# Minibinder substitutions at a helix and strand surface of an acyltransferase

The binder covers an alanine-rich helix face on an acyltransferase from Gammaproteobacteria, along with a neighbouring strand and nearby loops. Small nonpolar side chains fill the middle of this surface, and polar and charged ones line its edges.

Target sequence: MTDNSNQADTNQIIAFDGKHEAAAAALALVETAHREICFLGSEMDMVLLDHPSVIDCLKQLCINSRRTQIRILVDETQSSIINSHRLLPLIAKLTSSISVNILSEKQQRPKNIVMLVDHSGYLRCLNNQRYQGQANLHDPLTVRELKQQFEECWNHSTADVATRRLNL

Starting binder, 80 residues: MKYRRLYRLLRRFRRLLLEKNLKTYAKYLSVAIDIFFGDSENKGKLFEIFRRMIKFMKSNDDEKNKKFLDEIEREIDKLE

Here is the predicted structure of the unmutated complex.
Amino acid sequence: MTDNSNQADTNQIIAFDGKHEAAAAALALVETAHREICFLGSEMDMVLLDHPSVIDCLKQLCINSRRTQIRILVDETQSSIINSHRLLPLIAKLTSSISVNILSEKQQRPKNIVMLVDHSGYLRCLNNQRYQGQANLHDPLTVRELKQQFEECWNHSTADVATRRLNL
Amino acid sequence: MKYRRLYRLLRRFRRLLLEKNLKTYAKYLSVAIDIFFGDSENKGKLFEIFRRMIKFMKSNDDEKNKKFLDEIEREIDKLE
């Protein structure tokens, strides 16, 4: 049986500062996904979610399994439509796999941008356009805590009509 | 090409990380390499990723790799 002692030494936190480093961290995180991605932010993020390699990963994840669930929880989506976010065509094609909801008006605006992958990895930074934060691909305890908070917000949210209809 | 030596050094660095069973950092380095050498507009914004990983490795008292880590850092200094 292989020795797992090196797992205790591998608190491998990915620190990032600035949008280019954050985009690299987001891609590294998304590439580990097998089934589930959760995103919480003010909008469909043009740094973390619009990178072509991230879009390719999301598309492939959905194609590989019909049980894939990508949940995007945001304050609003109008800016994403204006900017022609690359995720929009994917949402239109993969409605059973990708869901976009709008935070309830009664909830506080999100303090952090959060991305969660499966039960294993996260990315988190303050929601202040600095993109200074951290990711960890293997921190299931932190993911469980963040996921519980995500689920609470998700359960009070409503489906986003604009992205679901895609009035072209 | 201007970045060819850096590319070779970073690939060796990824191999070192894998040898040390630092799979998360090896994954992040792989992604950073792919973006750096695929996106010509923003190369300067990614050098700090490499520097932080070098600092991490030096902090773990890995003296046998010090020369190699210094070599990568010097190459970054020349290019930045």
């Amino acid at each position: 049986m292989t020795d797992n002692s090196n797992q205790a030494d591998t608190n491998q936190i990915i620190a990032f500062d600035g949008k280019h480093e954050a985009a690299a961290a987001a891609l590294a995180l998304v590439e580990t996904a097998h089934r589930e991605i959760c995103f919480l932010g003010s909008e469909m993020d043009m740094v973390l979610l619009d990178h072509p390699s991230v879009i390719d990963c999301l598309k492939q994840l959905c194609i590989n399994s019909r049980r894939t669930q990508i949940r995007i929880l945001v304050d609003e989506t109008q800016s994403s439509i204006i900017n022609s976010h690359r995720l929009l065509p994917l949402i239109a094609k993969l409605t059973s796999s990708i869901s976009v909801n709008i935070l309830s008006e009664k909830q506080q605006r999100p303090k952090n941008i959060v991305m969660l992958v499966d039960h294993s990895g996260y990315l988190r930074c303050l929601n202040n356009q600095r993109y200074q934060g951290q990711a960890n691909l293997h921190d299931p305890l932190t993911v469980r805590e963040l996921k519980q908070q995500f689920e609470e917000c998700w359960n009070h949210s409503t489906a986003d009509v604009a992205t679901r209809r895609l009035n072209l | 090409m201007k970045y060819r030596r850096l590319y070779r050094l970073l690939r060796r660095f990824r191999r070192l990380l894998l040898e040390k069973n630092l799979k998360t950092y090896a994954k992040y380095l792989s992604v950073a390499i792919d973006i750096f050498f695929g996106d010509s507009e923003n190369k300067g914004k990614l050098f700090e990723i490499f520097r932080r990983m070098i600092k991490f490795m030096k902090s773990n008292d890995d003296e046998k790799n010090k020369k190699f880590l210094d070599e990568i850092e010097r190459e970054i200094d020349k290019l930045e």

At the start, the binder's second helix lays Tyr28, Val31 and Ile35 around target Ala24, while binder Thr24 and Tyr25 meet target Gln12. The binder's third helix reaches target His20 and Glu21. All structures and outcomes here come from computation, and none from experiment. Each design is built on the running best, initially the starting binder, and compared with it.

## Design 1: Leu22 to Lys, Tyr28 to Phe

Changing leucine 22 to lysine and tyrosine 28 to phenylalanine is expected to hurt badly. Beforehand, binder Leu22 rests against target Gln12, and binder Tyr28 against target Ile14, Ala24 and Ala25. The variant has no reliable placement, so contacts cannot separate the added charge from the missing hydroxyl.

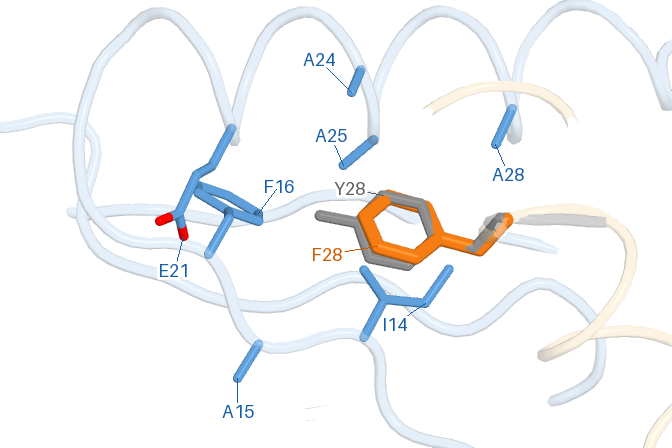
Tyrosine 28 (gray) to phenylalanine (orange), overlaid on the earlier pose, with target Ile14, Ala24 and Ala25 in blue. Only one of the repeated predictions is pictured each time, with dashes for its possible hydrogen bonds; a bond that most other predictions lack is treated as absent in the text.

## Design 2: Tyr28 to Glu, Ile49 to Leu, Arg52 to Asn

With tyrosine 28 to glutamate, isoleucine 49 to leucine and arginine 52 to asparagine, the design is far less likely to bind, by the model. No dependable complex emerges. Plausible costs are a carboxylate facing nonpolar surface and the loss of binder Arg52's salt bridge to target Glu21.

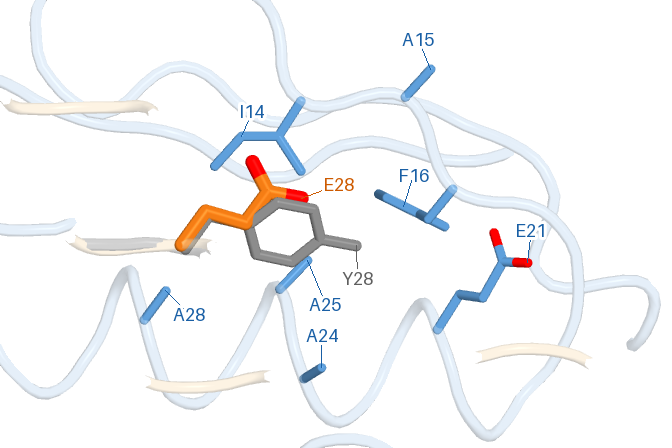
Tyrosine 28 to glutamate, overlaid on the earlier pose beside target Ile14, Glu21 and Ala24.

## Design 3: Thr24 to Asn, Asn42 to Lys, Leu46 to Tyr

Substituting threonine 24 to asparagine, asparagine 42 to lysine and leucine 46 to tyrosine leaves predicted binding about the same. Binder Asn24 trades contact with target Ile14 for a hydrogen bond to target Asn136. Target His20 still touches binder position 46 but loses its hydrogen bond with position 42. Gains and losses may cancel, and nothing is kept.

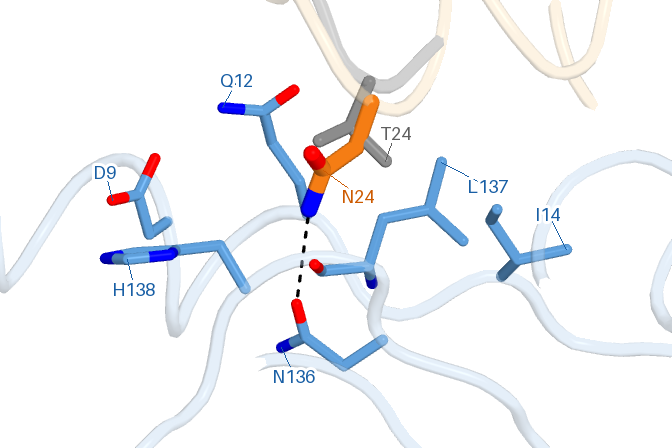
Threonine 24 to asparagine, near target Gln12, Asn136 and Leu137.

## Design 4: Tyr25 to Leu, Val31 to Trp

The model makes binding much less likely after tyrosine 25 to leucine and valine 31 to tryptophan, and it cannot place the binder with confidence. Binder Val31 sits against target Ala24, Leu27 and Ala28, where an indole may not fit. Leucine also removes the binder ring that lies against target Gln12 and Ile13.

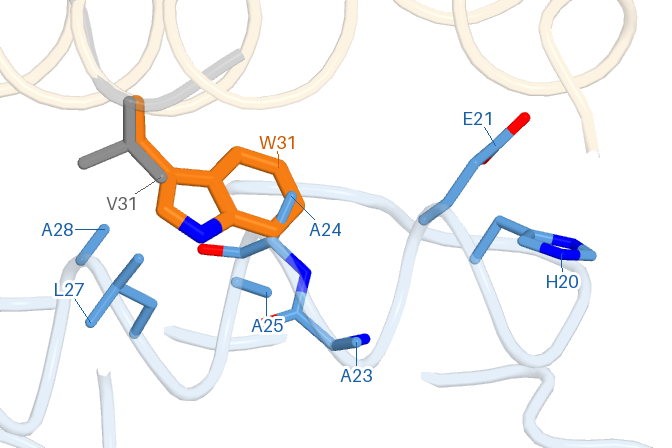
Valine 31 to tryptophan, superimposed on the earlier pose by target Ala24, Leu27 and Ala28.

## Design 5: Leu22 to Phe, Arg52 to Met

Together, leucine 22 to phenylalanine and arginine 52 to methionine are expected to hurt greatly. The bound arrangement is uncertain. Neutral methionine cannot keep the salt bridge to target Glu21, though the larger ring near target Gln12 could also contribute.

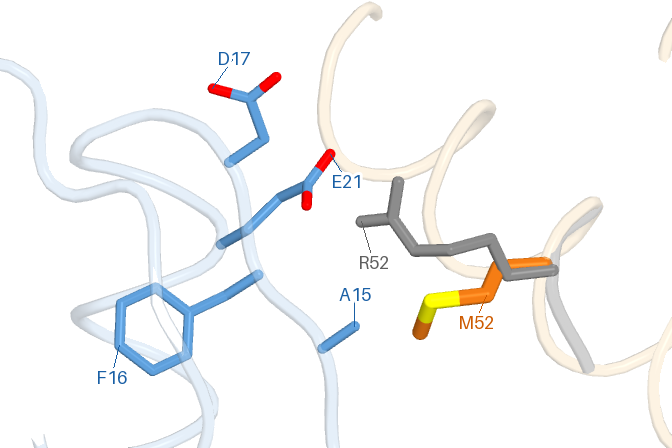
Arginine 52 to methionine, overlaid on the earlier pose near target Ala15 and Glu21.

## Design 6: Tyr28 to Phe, Lys45 to Asp, Ile49 to Ala

Combining tyrosine 28 to phenylalanine, lysine 45 to aspartate and isoleucine 49 to alanine makes binding less likely, by the model. Binder Phe28 keeps the tyrosine's packing partners. Binder Asp45 gains hydrogen bonds to target Lys19 and His20 but brings its negative charge close to target Glu21. That repulsion, or the trimmed side chains at binder positions 28 and 49, may outweigh the new bonds.

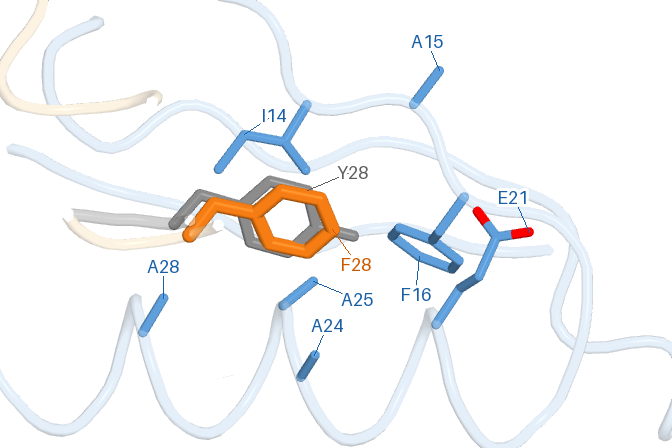
Tyrosine 28 to phenylalanine, with target Ile14, Ala24 and Ala25.

## Design 7: Tyr25 to Glu, Arg52 to Lys

Changing tyrosine 25 to glutamate and arginine 52 to lysine sharply lowers the predicted chance of binding. With no trustworthy pose, the reasons are tentative: glutamate removes an aromatic ring from beside target Gln12, and lysine offers target Glu21 fewer hydrogen-bond donors than arginine does.

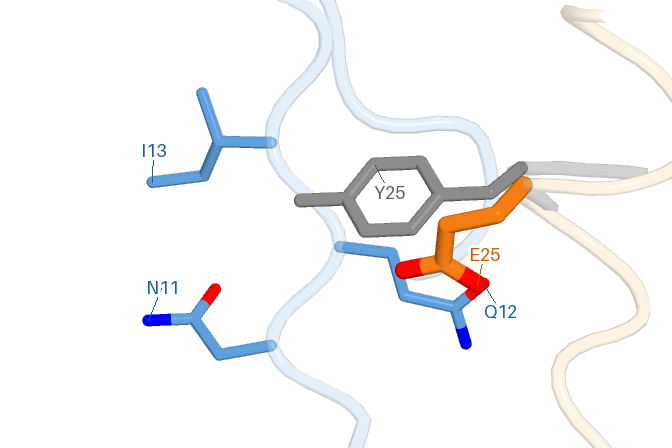
Tyrosine 25 to glutamate, set on the earlier pose beside target Asn11, Gln12 and Ile13.

## Design 8: Val31 to Ala, Asp39 to Glu, Lys45 to Glu

With valine 31 to alanine, aspartate 39 to glutamate and lysine 45 to glutamate, the design is more likely to bind, by the model, and becomes the running best. Binder Ala31 keeps valine's partners, binder Glu45 adds a hydrogen bond to target His20, and binder Glu39 makes no lasting contact.

Binder Ile35 now also reaches target Ala23, so the smaller alanine may let the helices settle together. The gain comes even though target Glu31 loses its salt bridge with binder Lys27 and now lies near the like-charged binder Asp34. All three substitutions carry forward, their separate effects unresolved.

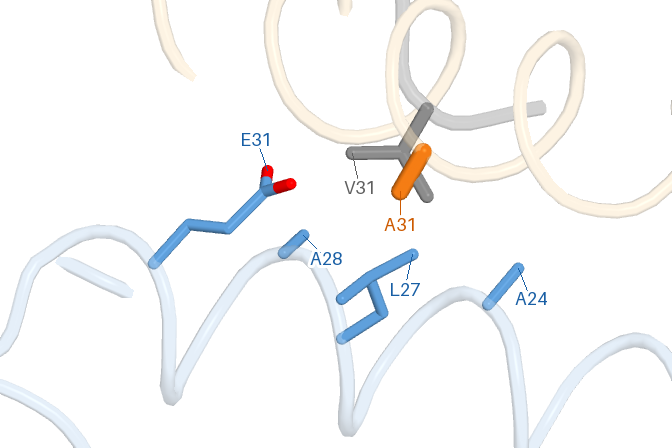
Valine 31 to alanine, with target Ala24, Leu27, Ala28 and Glu31.

## Design 9: Asn21 to His, Tyr25 to Leu, Tyr28 to Phe

The substitutions asparagine 21 to histidine, tyrosine 25 to leucine and tyrosine 28 to phenylalanine are expected to hurt severely. In the running best, binder Asn21 only grazes the target, whereas the tyrosines engage target Gln12, Ile13, Ile14 and the helix alanines. That makes the tyrosine changes the likelier cause, but there is no reliable complex to check.

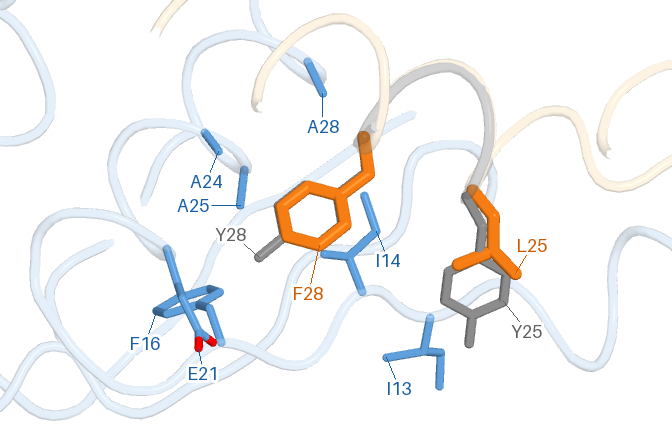
Tyrosine 28 to phenylalanine and tyrosine 25 to leucine, near target Ile13, Ile14 and Ala24.

## Design 10: Leu22 to Met, Thr24 to Asn

Changing leucine 22 to methionine and threonine 24 to asparagine is expected to help, and both join the running best. Binder Met22 only brushes target Gln12. Binder Asn24 gives up packing on target Ile14 but keeps its main-chain bond to target Gln12, adding hydrogen bonds to that residue's backbone and to target Asn136. An amide both donates and accepts, which may suit this polar edge. Still, Asn24 brings no net gain in design 3, so it cannot take sole credit.

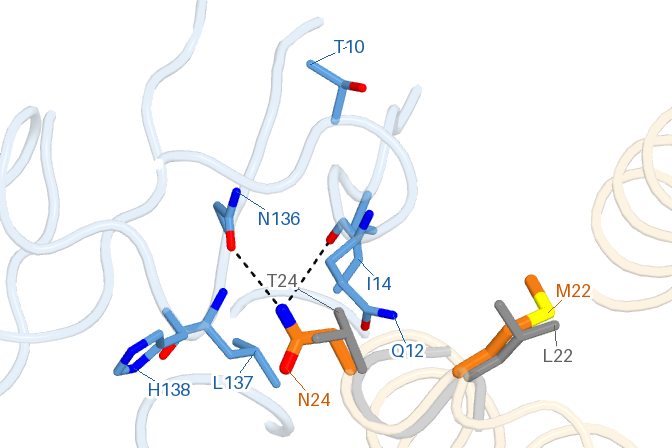
Threonine 24 to asparagine and leucine 22 to methionine, with target Gln12, Asn136 and Leu137.

## Design 11: Ile49 to Ala, Lys55 to Arg

After isoleucine 49 to alanine and lysine 55 to arginine, the model finds binding less likely. Binder position 55 has no stable contact either way. Binder Ala49 no longer reaches target His20, and binder Arg52 stops packing against target Glu21, suggesting that isoleucine's bulk supports this corner.

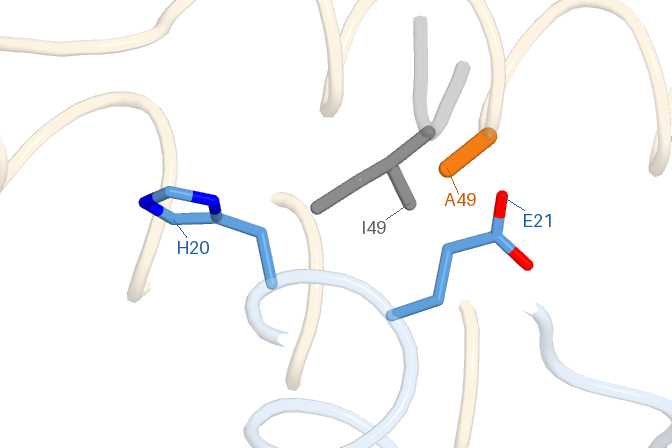
Isoleucine 49 to alanine, beside target His20 and Glu21.

## Design 12: Tyr28 to Met, Asp34 to Tyr, Glu45 to Gln

A design with tyrosine 28 to methionine, aspartate 34 to tyrosine and glutamate 45 to glutamine is far less likely to bind, by the model. The contacts do not explain this. Binder Met28 retains the ring's partners, binder Gln45 still bonds to target His20, and binder Tyr34 touches target Ser53 while removing the like charge near target Glu31.

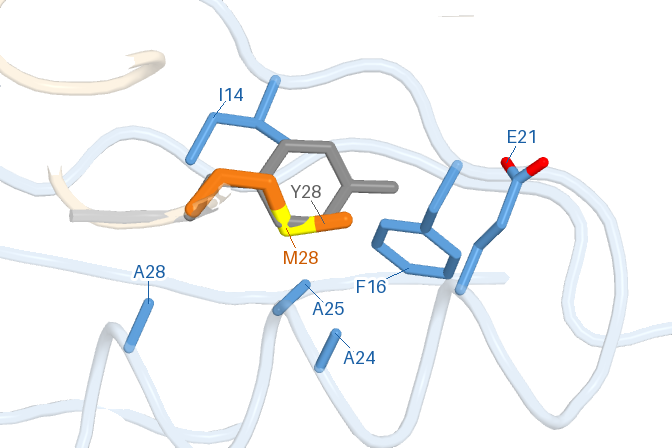
Tyrosine 28 to methionine, among target Ile14, Glu21, Ala24 and Ala25.

## Design 13: Asn24 to Gln, Ile35 to Trp, Glu48 to Ala

Taken together, asparagine 24 to glutamine, isoleucine 35 to tryptophan and glutamate 48 to alanine are expected to hurt a great deal. The binder finds no convincing position. Glutamine may overshoot asparagine's hydrogen bonds, and tryptophan may crowd target Ala23, Ala24, Leu27 and His51. Binder Glu48 has little contact to lose.

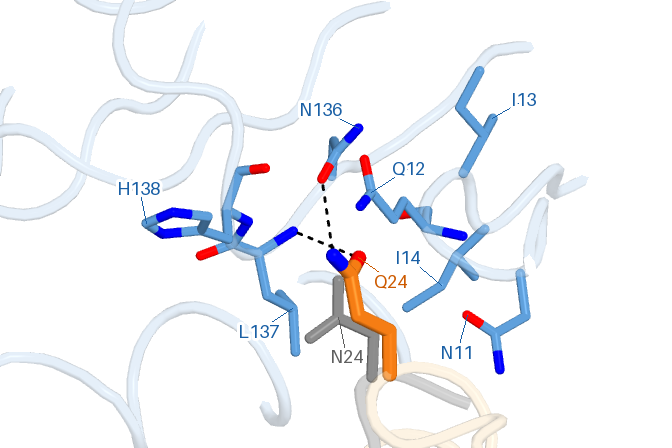
Asparagine 24 to glutamine, near target Gln12, Asn136 and Leu137.

## Design 14: Tyr28 to Phe, Ile49 to Ala

Pairing tyrosine 28 to phenylalanine with isoleucine 49 to alanine makes binding much less likely in the model. The packing losses at target His20 and Glu21 repeat those of design 11. The steeper drop here suggests that binder Tyr28's hydroxyl matters, although phenylalanine touches the same target residues and the contacts do not show why.

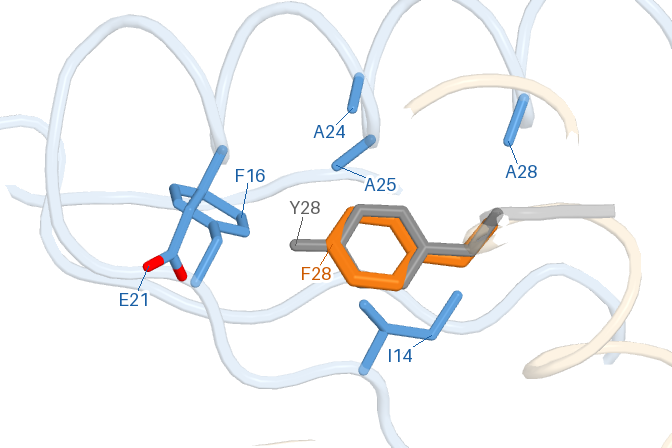
Tyrosine 28 to phenylalanine, beside target Ile14, Phe16, Ala24 and Ala25.

## Design 15: Glu45 to Gln, Leu46 to Val

Substituting glutamate 45 to glutamine and leucine 46 to valine is expected to hurt. Binder Gln45 preserves the hydrogen bond to target His20, but the shorter binder Val46 hardly reaches that residue. Either the thinner packing or the lost charge could be responsible.

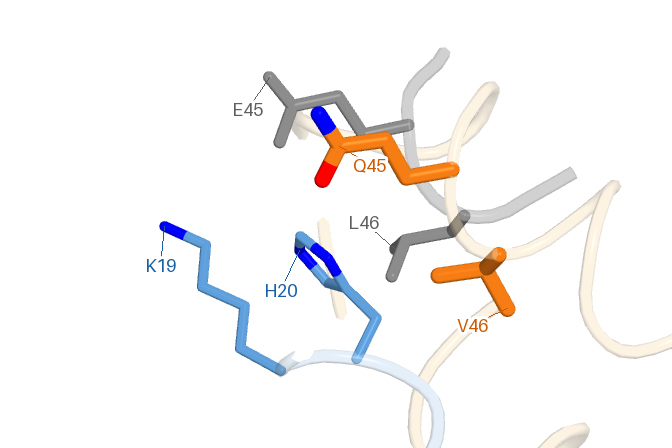
Glutamate 45 to glutamine and leucine 46 to valine, with target Lys19 and His20.

## Design 16: Ala32 to Ile, Ile35 to Leu, Asn42 to Glu

With alanine 32 to isoleucine, isoleucine 35 to leucine and asparagine 42 to glutamate, the modelled likelihood of binding falls steeply. Binder Ile32 only skims target Ala24, and binder Leu35 keeps isoleucine's partners. Binder Glu42 takes over the hydrogen bond to target His20 from binder Glu45. These modest shifts leave the size of the loss unexplained.

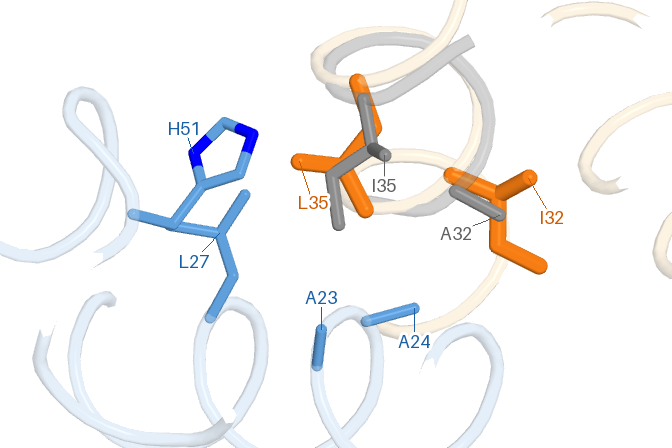
Isoleucine 35 to leucine and alanine 32 to isoleucine, by target Ala23, Ala24, Leu27 and His51.

## Design 17: Ala31 to Leu, Glu45 to Met, Leu46 to Phe

Changing alanine 31 to leucine, glutamate 45 to methionine and leucine 46 to phenylalanine is expected to hurt heavily. The complex is too uncertain to inspect. Leucine may hold the helices apart, and methionine cannot reproduce glutamate's hydrogen bond to target His20.

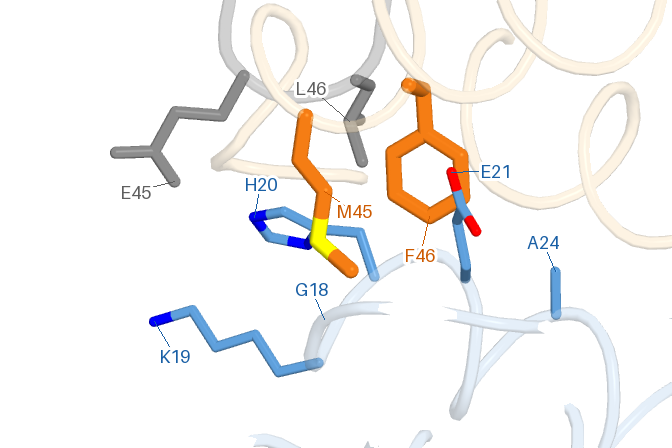
Glutamate 45 to methionine and leucine 46 to phenylalanine, overlaid on the earlier pose around target His20 and Glu21.

## Design 18: Met22 to Arg, Ile35 to Lys

The substitutions methionine 22 to arginine and isoleucine 35 to lysine leave the design far less likely to bind, by the model. No reliable pose results. Binder Met22 makes only slight contact beforehand, so the likelier cost is putting a charge where binder Ile35 covers largely nonpolar surface.

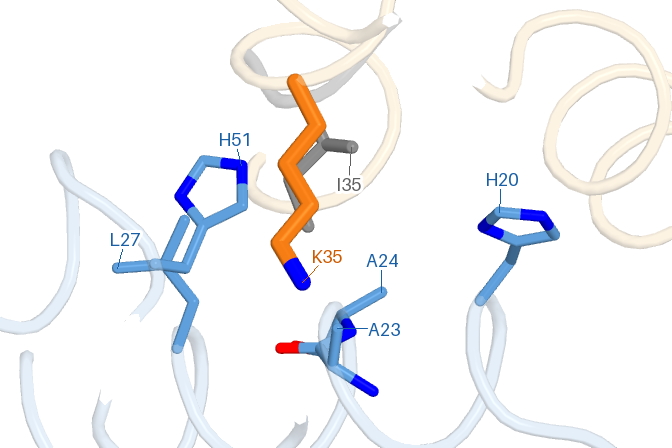
Isoleucine 35 to lysine, superimposed on the earlier pose near target Ala23, Ala24, Leu27 and His51.

## The final design

Design 10 is the overall best. By the model, it is far more likely to bind than the start, and its interface is predicted with confidence. It carries leucine 22 to methionine, threonine 24 to asparagine, valine 31 to alanine, aspartate 39 to glutamate and lysine 45 to glutamate.

Final sequence: MKYRRLYRLLRRFRRLLLEKNMKNYAKYLSAAIDIFFGESENKGELFEIFRRMIKFMKSNDDEKNKKFLDEIEREIDKLE

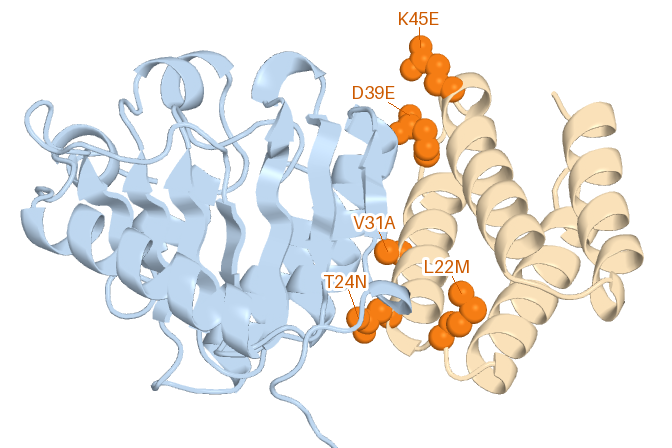
The final complex, with the target pale blue, the binder pale orange and side chains that differ from the start as orange spheres.

## What this target wants from a binder

Because the substitutions come in groups, preferences at single positions are inferences. Over the target's alanine-rich helix, the predictions favor tyrosine at binder position 28, a small side chain such as alanine at 31, and branched, nonpolar isoleucine at 35.

At one polar edge, they favor the short amide of binder Asn24 between target Gln12 and Asn136, with binder Tyr25 retained alongside. At the other, they favor binder Glu45 hydrogen bonding to target His20, binder Leu46 and Ile49 packing around it, and binder Arg52 pairing with target Glu21.

The predictions disfavor designs that replace either of these tyrosines or Arg52, add bulk at binder position 31, put a charge or large ring at 35, or shorten the side chains at 46 and 49.